Engineer: The target is the DNA repair protein RecO: MESWRDHGIVLAVRAHGEGGAVVSVLTETYGRHAGYVRGAGSSRLRGILEPGNLVQVEWRSRVADQLGSFAIEPERAITGPLLSDPLKLAALTSACALCDFALPEREAHPGLFHGLLALLDTMGNDDIWGAAYVMWEIAFMRELGFGLDFSRCVAGGDSNRLAYISPKSGRAVSVDAAAPYKEKLLPLPGFLKSPGLDGAGEAGMDDVLTGLKMNAYFLEHWVFVHHSRGLPEPRLILQDRFDRLGRAA

The starting minibinder is: LKRTPKLEGLSPKERREELMRRAAIYIRLKKAMIEILESMESNFPEMIKINKNEIKYYKKEYKRLAQ

Predicted structure:
Amino acid sequence: MESWRDHGIVLAVRAHGEGGAVVSVLTETYGRHAGYVRGAGSSRLRGILEPGNLVQVEWRSRVADQLGSFAIEPERAITGPLLSDPLKLAALTSACALCDFALPEREAHPGLFHGLLALLDTMGNDDIWGAAYVMWEIAFMRELGFGLDFSRCVAGGDSNRLAYISPKSGRAVSVDAAAPYKEKLLPLPGFLKSPGLDGAGEAGMDDVLTGLKMNAYFLEHWVFVHHSRGLPEPRLILQDRFDRLGRAA
Amino acid sequence: LKRTPKLEGLSPKERREELMRRAAIYIRLKKAMIEILESMESNFPEMIKINKNEIKYYKKEYKRLAQ
């Protein structure tokens, strides 16, 4: 008999069998872990088993490498206040899916656990949450070994005037060095540009979309390079929603 | 979450007020980012330093715009 008890952030819930579900959680100390939850559709569990909620989880299995089962208790209902904002809900679902698809099973990542909770805490701030999501994705990629570099101009330009990033290297490029190669570079959103540049410090919908497009390139080509379907669908949905809002304006 | 208003067409007073608003929002964003990076317990000293320096820049800009 193998067992543990931990804090977990629900990442995904997939209906399975008679009234149950296979639930994926990101735990503080036991990594990303799946388990079967009996009665997952019950009135007690439906509101608890939503991506982004913090739960107490107990896992039990006869054999360590089997699916096993979860006993779930609520700890903090994070998602309820967000359900009325479809864009915030899409971002939360996307962050959970990135963790669920990119993380090796049962490998401890306590930093990602705490970082995801910190991101979810920003969702209450209407002014900054979209840019915070983009910045969280950058930190997520770096935690997985795919760090972008915003400290210097990779092309020898003025490192106080960074406005682009090279898709080849993941390193920032200054306005002056970018001029002959603009179509080969990705633009930085305003909140990643060096202060003083045109648009610097902006964090509205257009800047969030710019950041999402930038991160989508590196997520697809670096993190999910061997994933046959590319980016997880919830991440594509998030970007599509921002893209449609930008065009409608 | 909204589009950033354009500066073109604003009076000098309206432009100053909008730039102060942007600085305040950016300071809040950078503080939130430092909290996220510190929560991840991975070594992000360069990103944290960049965010702290930008907070200093925008705090100075806010004070300048306020008088």
């Amino acid at each position: 008999m193998e067992s543990w008890r931990d804090h977990g952030i629900v990442l995904a819930v997939r209906a399975h069998g008679e009234g149950g579900a296979v639930v994926s959680v990101l735990t503080e100390t036991y990594g990303r872990h799946a388990g079967y939850v009996r009665g997952a559709g019950s009135s007690r569990l439906r509101g608890i088993l939503e991506p982004g909620n913090l739960v107490q989880v107990e896992w039990r299995s006869r054999v360590a490498d089997q699916l096993g089962s979860f006993a779930i208790e609520p700890e903090r209902a994070i998602t309820g206040p967000l359900l009325s904002d479809p864009l915030k809900l899409a971002a939360l679902t996307s962050a959970c899916a990135l963790c669920d698809f990119a993380l090796p099973e049962r490998e401890a990542h306590p930093g990602l656990f705490h970082g995801l909770l910190a991101l979810l805490d920003t969702m209450g701030n209407d002014d900054i949450w979209g840019a915070a999501y983009v910045m969280w994705e950058i930190a997520f990629m770096r935690e997985l070994g795919f760090g972008l570099d915003f400290s210097r101009c990779v092309a020898g330009g003025d490192s106080n005037r960074l406005a682009y990033i090279s898709p080849k290297s993941g390193r920032a490029v200054s306005v002056d060095a970018a001029a002959p190669y603009k179509e080969k570079l990705l633009p930085l959103p305003g909140f990643l540009k060096s202060p003083g540049l045109d648009g610097a410090g902006e964090a509205g919908m257009d800047d969030v979309l710019t950041g999402l497009k930038m991160n989508a390139y590196f997520l697809e080509h670096w993190v999910f390079v061997h994933h046959s379907r590319g980016l997880p669908e919830p991440r594509l949905i998030l970007q599509d929603r921002f893209d449609r809002l930008g065009r409608a304006a | 979450l909204k589009r950033t208003p354009k500066l073109e067409g604003l009076s000098p007073k309206e432009r100053r007020e909008e730039l102060m608003r942007r600085a305040a929002i950016y300071i809040r964003l950078k503080k939130a980012m430092i909290e996220i990076l510190e929560s991840m317990e991975s070594n992000f000293p360069e990103m944290i330093k960049i965010n702290k320096n930008e907070i200093k820049y925008y705090k100075k800009e806010y004070k300048r715009l306020a008088q």

Analyst: All structures and binding outcomes here are computed predictions, not measurements.

Engineer: Would the L29K+E54V variant bind more weakly than the starting design, or more strongly?

Analyst: More weakly, the prediction says. Binder Leu29 rests against target Ile128, Ala131 and Phe191. Lysine leaves Ala131 and Phe191 for target Asp127 and Ala203, while Val54 still touches target Pro195. A charge probably suits that greasy patch poorly, though neither substitution is isolated.

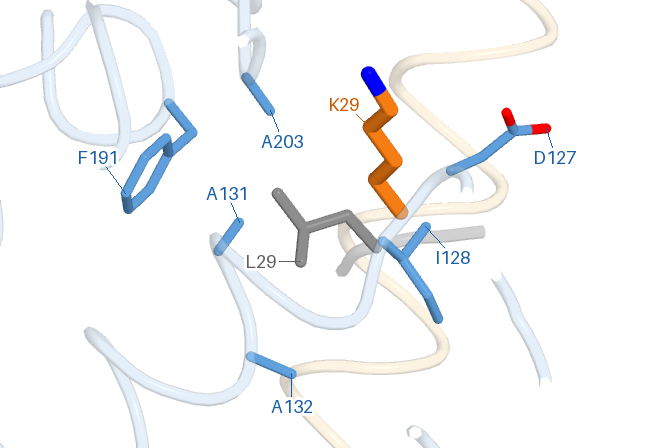
L29K, with the old side chain gray, the new one orange, and target residues including Ile128 and Phe191 blue. The close-ups each come from a single predicted structure, whose polar contacts are dashed; the text goes by what most predictions agree on, which may be fewer bonds.

Engineer: Does R22E make the binder less effective?

Analyst: Yes, predicted binding is far weaker. Binder Arg22 loses its salt bridge to target Glu202, and the new glutamate probably repels that acid. Binder Lys2 and Arg3 also lose hydrogen bonds to the target backbone.

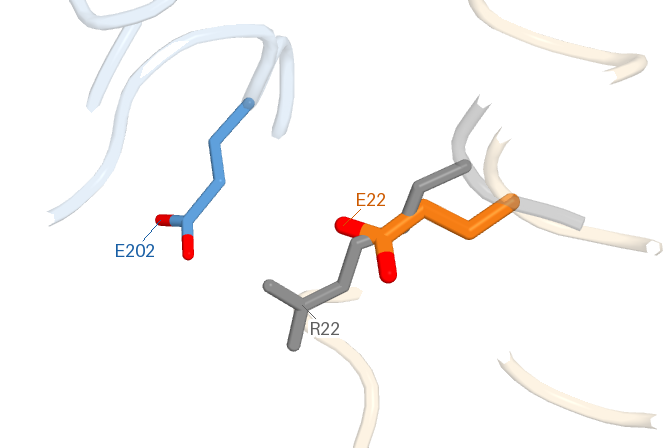
R22E beside target Glu202.

Engineer: Does L29W+Y58Q favour or disfavour binding?

Analyst: It strongly disfavours predicted binding. No reliable placement of the binder emerges, so the new contacts are unknown. Tryptophan may be too bulky for the leucine's site, but replacing binder Tyr58, which touches target Pro195, could also matter.

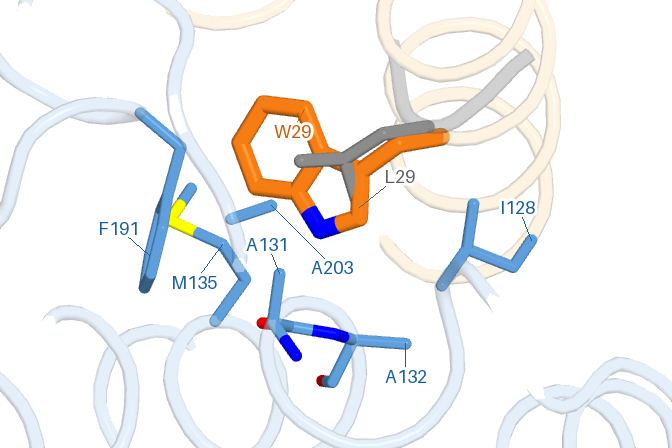
L29W near target Ile128, Ala131 and Phe191.

Engineer: Would L1N+M33R bind more weakly or more strongly?

Analyst: Far more weakly, as modelled. Binder Leu1 nestles against target Trp129, Met205 and Phe242, whereas asparagine only grazes Met205. In the binder's first helix, Arg33 keeps target Met135 but loses Ala132. Both substitutions put polar groups on nonpolar surfaces, so either could be responsible.

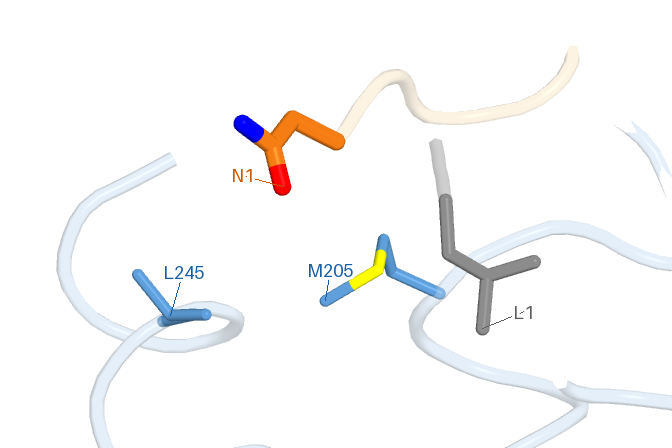
L1N near target Met205 and Leu245, with the old binder laid onto the new pose.

Engineer: Does L1F make the binder less effective?

Analyst: No, it is predicted to be about equally effective. Phenylalanine keeps the leucine's partners and adds target Gly130, Gly204 and Val208, suggesting that leucine already supplies enough hydrophobic contact. The starting design remains the current lead.

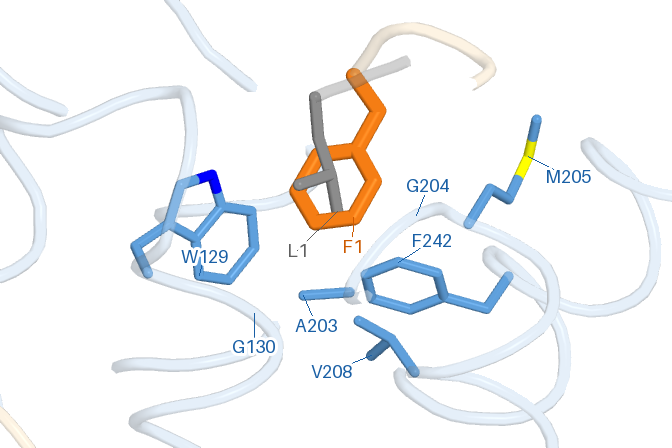
L1F among target Trp129, Met205, Val208 and Phe242.

Engineer: Comment on whether I25Q+M40F favours binding.

Analyst: It favours predicted binding and becomes the current lead. Both substitutions sit in the first helix. Binder Gln25 hydrogen-bonds to the backbone of target Asp127, which isoleucine merely touches. Phe40 retains methionine's contacts with target Gly111, Leu112 and Ala139 and reaches Gly115, Trp136 and Glu143. The ring plausibly fills space beside the small glycines, but the credit can't be divided.

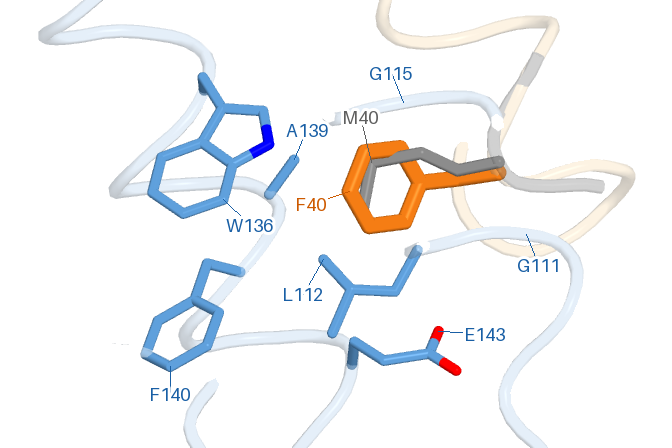
M40F among target Gly111, Gly115, Trp136 and Ala139.

Engineer: Would F44D+Y58W be weaker than the current lead, or stronger?

Analyst: Probably neither; predicted binding is roughly equal, and the pair is dropped. Binder Asp44 keeps target Arg142 but loses Ala139. Trp58 only brushes target Ala200 and Gly201, losing tyrosine's hydrogen bond to the latter. The contacts don't explain why this is tolerated.

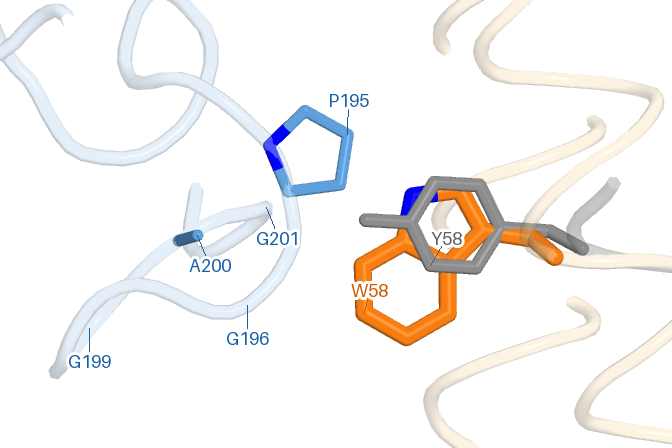
Y58W near target Pro195, Ala200 and Gly201.

Engineer: Does T4K+E61Y make the binder less effective?

Analyst: Yes, far less in the prediction. Thr4, in the binder's opening loop, touches target Glu202 and hydrogen-bonds to the Gly204 backbone, while lysine hardly engages. Tyr61 loses glutamate's contact with target Leu197. Binder Lys2 also loses its backbone bond to target Met205, so a loosened loop may contribute.

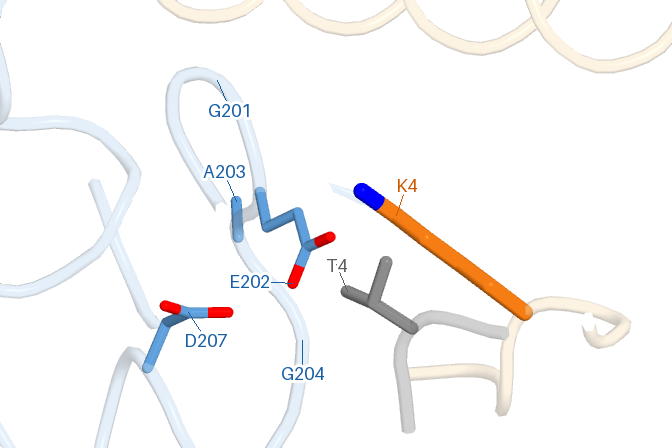
T4K beside target Glu202 and Gly204.

Engineer: Does R15I favour or disfavour binding?

Analyst: It disfavours computed binding. Arg15, in the binder's first helix, forms a salt bridge with target Asp198, and isoleucine finds no lasting partner. The lost charge pairing is the likely cost.

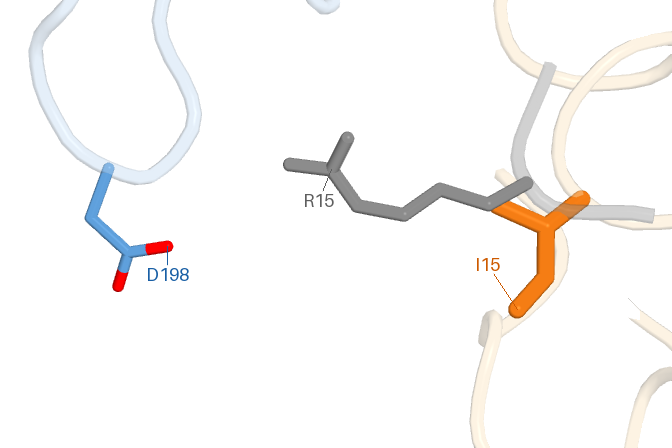
R15I beside target Asp198.

Engineer: Would Y57H+Y58K bind more weakly or more strongly?

Analyst: More weakly, by prediction. In the binder's second helix, Tyr57 skims target Gly196 and Leu197, while Tyr58 touches target Ala200 and bonds to Gly201. Neither replacement holds this target loop, and binder Thr4 loses its hydrogen bond too.

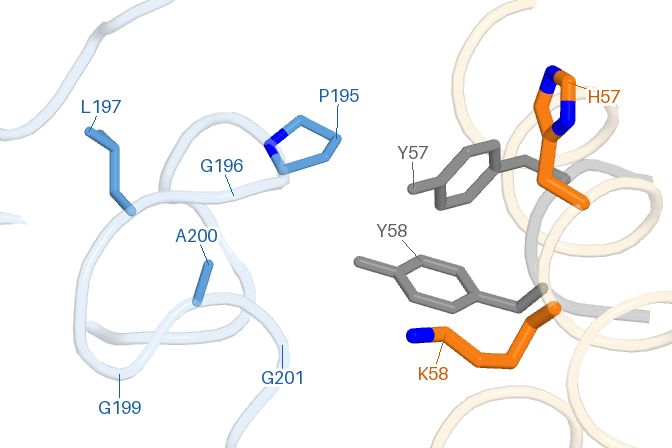
Y57H+Y58K along target Gly196, Leu197, Ala200 and Gly201.

Engineer: Does R3M+R28F make the binder less effective?

Analyst: Yes, modelled binding falls. Binder Arg3 and Arg28 give up salt bridges to target Asp206 and Asp127, respectively. Methionine instead lies against target Met205 and Asp206, and phenylalanine against target Asn125 and Ile128. Binder positions 3, 25 and 26 also lose hydrogen bonds. Nonpolar contact seems a poor exchange here.

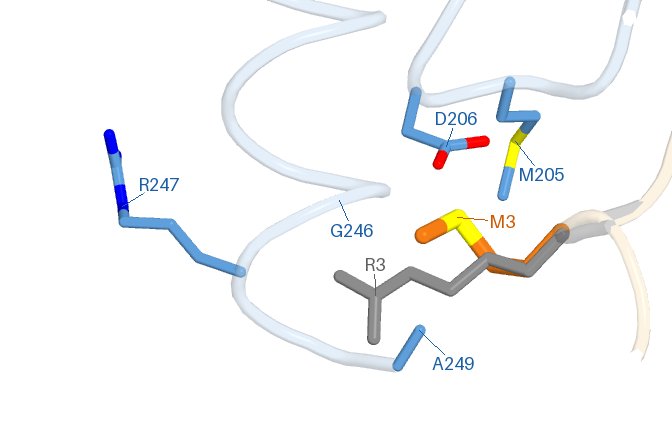
R3M near target Met205, Asp206 and Gly246.

Engineer: Comment on whether Q25G+Y57L favours binding.

Analyst: It strongly disfavours predicted binding. Binder Gly25 loses the hydrogen bond to target Asp127 and scarcely reaches Ile128, while Leu57 loses tyrosine's light contacts. Glycine may also destabilise the helix, though this trial doesn't isolate it.

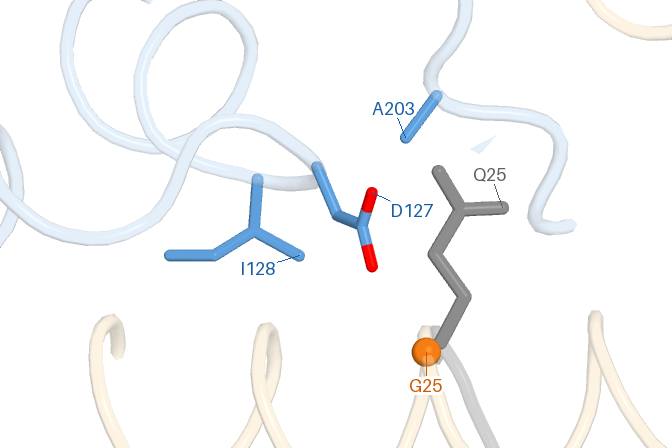
Q25G beside target Asp127 and Ile128.

Engineer: Would Y26R bind more weakly or more strongly?

Analyst: More strongly, as predicted, so it joins the current lead. Binder Tyr26 touches target Phe191 and Gly201 and hydrogen-bonds to the Phe191 backbone. Arginine bonds to the Gly201 backbone instead and forms a salt bridge with target Glu202. A long, positive side chain probably suits this acidic loop.

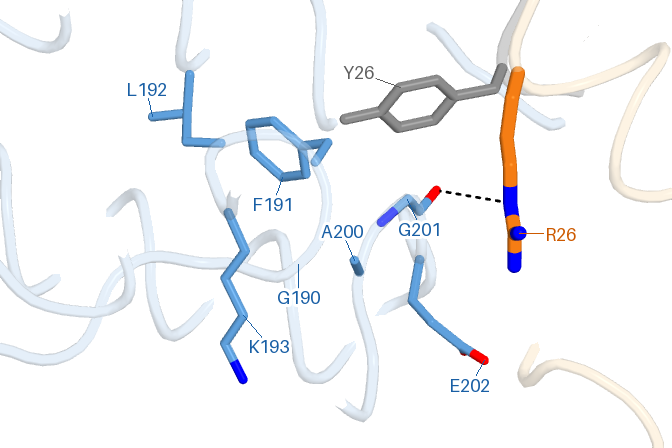
Y26R near target Phe191, Gly201 and Glu202.

Engineer: Does I36V+E41I make the binder less effective?

Analyst: Yes, far less by prediction, and the modelled complex is too uncertain to read. In the current lead, binder Ile36 fits against target Ala118, Leu119, Ala132 and Trp136, while Glu41 only skims target Pro110 and Gly111. Valine might underfill that hydrophobic site, but either substitution could be responsible.

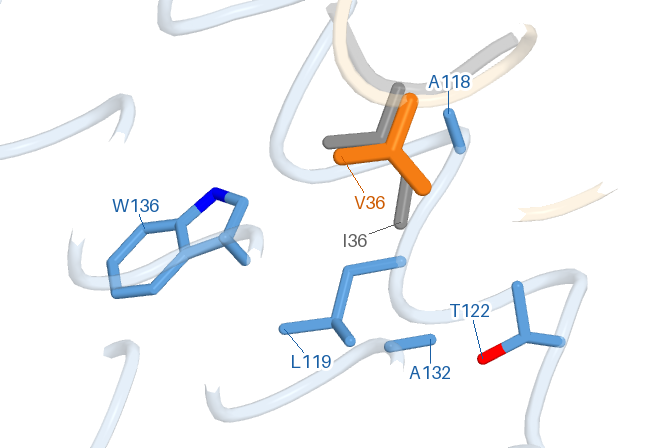
I36V among target Ala118, Leu119 and Trp136.

Engineer: Does L29F+M47W favour or disfavour binding?

Analyst: It disfavours modelled binding. Both keep their old partners, with binder Phe29 adding target Met135 and Trp47 adding target Ile138. However, binder Met33 loses target Ala131 and Phe191, and binder Leu37 loses Met135. The larger rings may crowd out their neighbours.

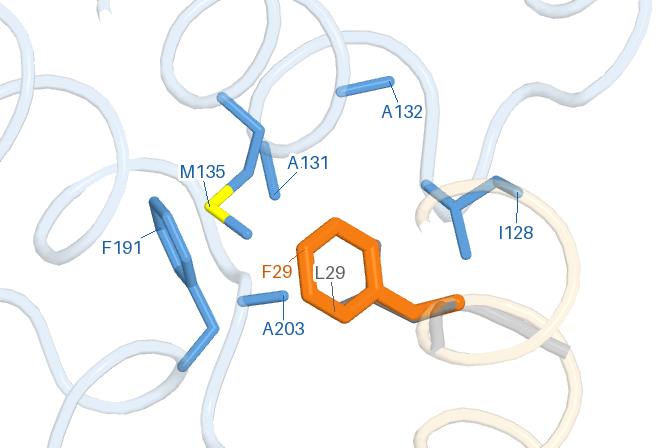
L29F among target Ile128, Met135 and Phe191.

Engineer: Would I36M+Y57L bind more weakly or more strongly?

Analyst: Weaker binding is expected. Binder Met36 trades target Ala132 for Met135, which binder Leu37 stops touching. Leu57 meets target Pro195, as tyrosine does in the current lead. That hints at a poorer fit at position 36 without proving it.

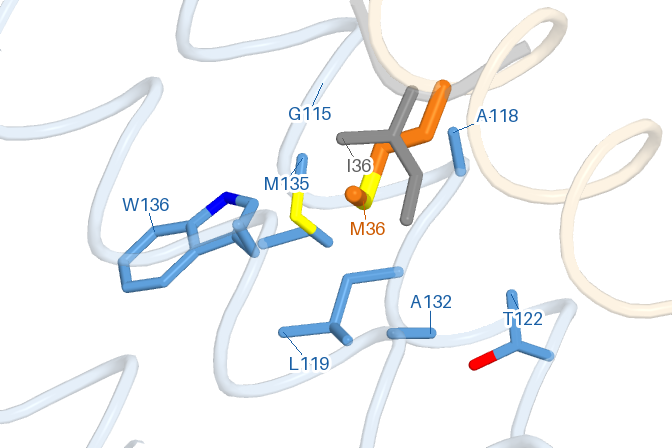
I36M among target Leu119, Ala132, Met135 and Trp136.

Engineer: Does R22Q+N51L make the binder less effective?

Analyst: No, it is predicted to be more effective, and both substitutions are kept. Binder Arg22 by now only grazes target Glu202, and glutamine makes no lasting contact. Neither does position 51, before or after. Binder Arg26 gains a hydrogen bond to the backbone of target Ala200, but the contacts don't clearly explain the improvement.

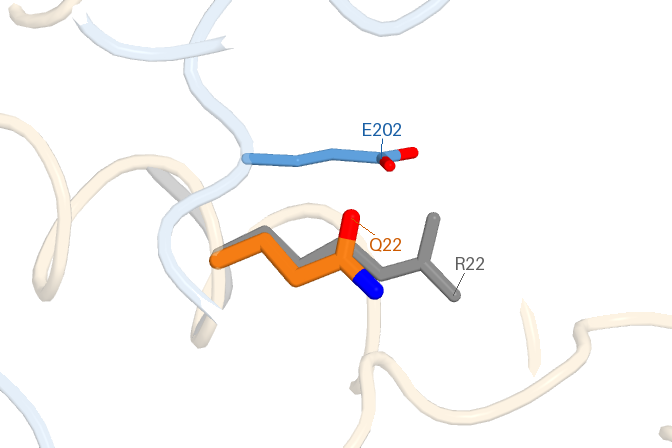
R22Q near target Glu202.

Engineer: Which design is best overall?

Analyst: The one carrying I25Q+M40F+Y26R+R22Q+N51L. Its predicted binding is far better than the starting design's, and its interface is modelled with confidence: LKRTPKLEGLSPKERREELMRQAAQRIRLKKAMIEILESFESNFPEMIKILKNEIKYYKKEYKRLAQ

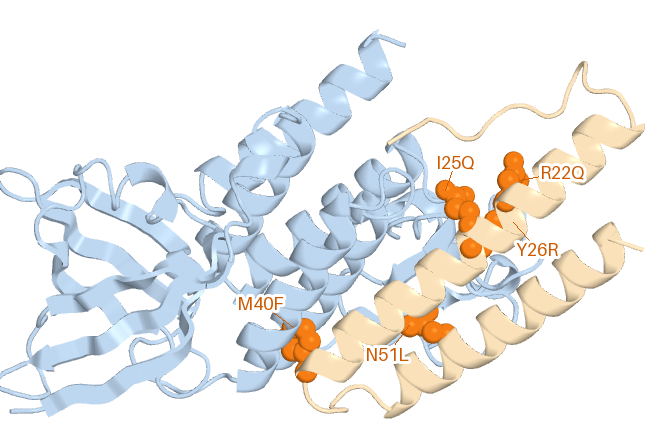
The final complex, target pale blue and binder pale orange, with substituted side chains as orange spheres.

Engineer: What does this target want from a binder?

Analyst: The predictions favour a hydrophobic helix face of binder Leu29, Met33, Ile36, Leu37 and Phe40, covering the target around Leu119, Met135, Trp136 and Phe191. Fit seems to matter more than bulk: a ring appears to suit position 40, but every variant altering 29 or 36 fares worse, though always alongside another substitution. Binder position 1 accepts leucine or phenylalanine.

Around that face, they favour binder arginines at 3, 15 and 28 facing target Asp206, Asp198 and Asp127, plus Gln25 and Arg26 bonding to the target backbone. They argue against an acid at binder position 22, although glutamine is accommodated once Arg26 is present. On the weaker evidence of paired substitutions, they also discourage charges at 29 or 33, glycine at 25, lysine at 4, and losing the second helix's hold on the target loop around Pro195.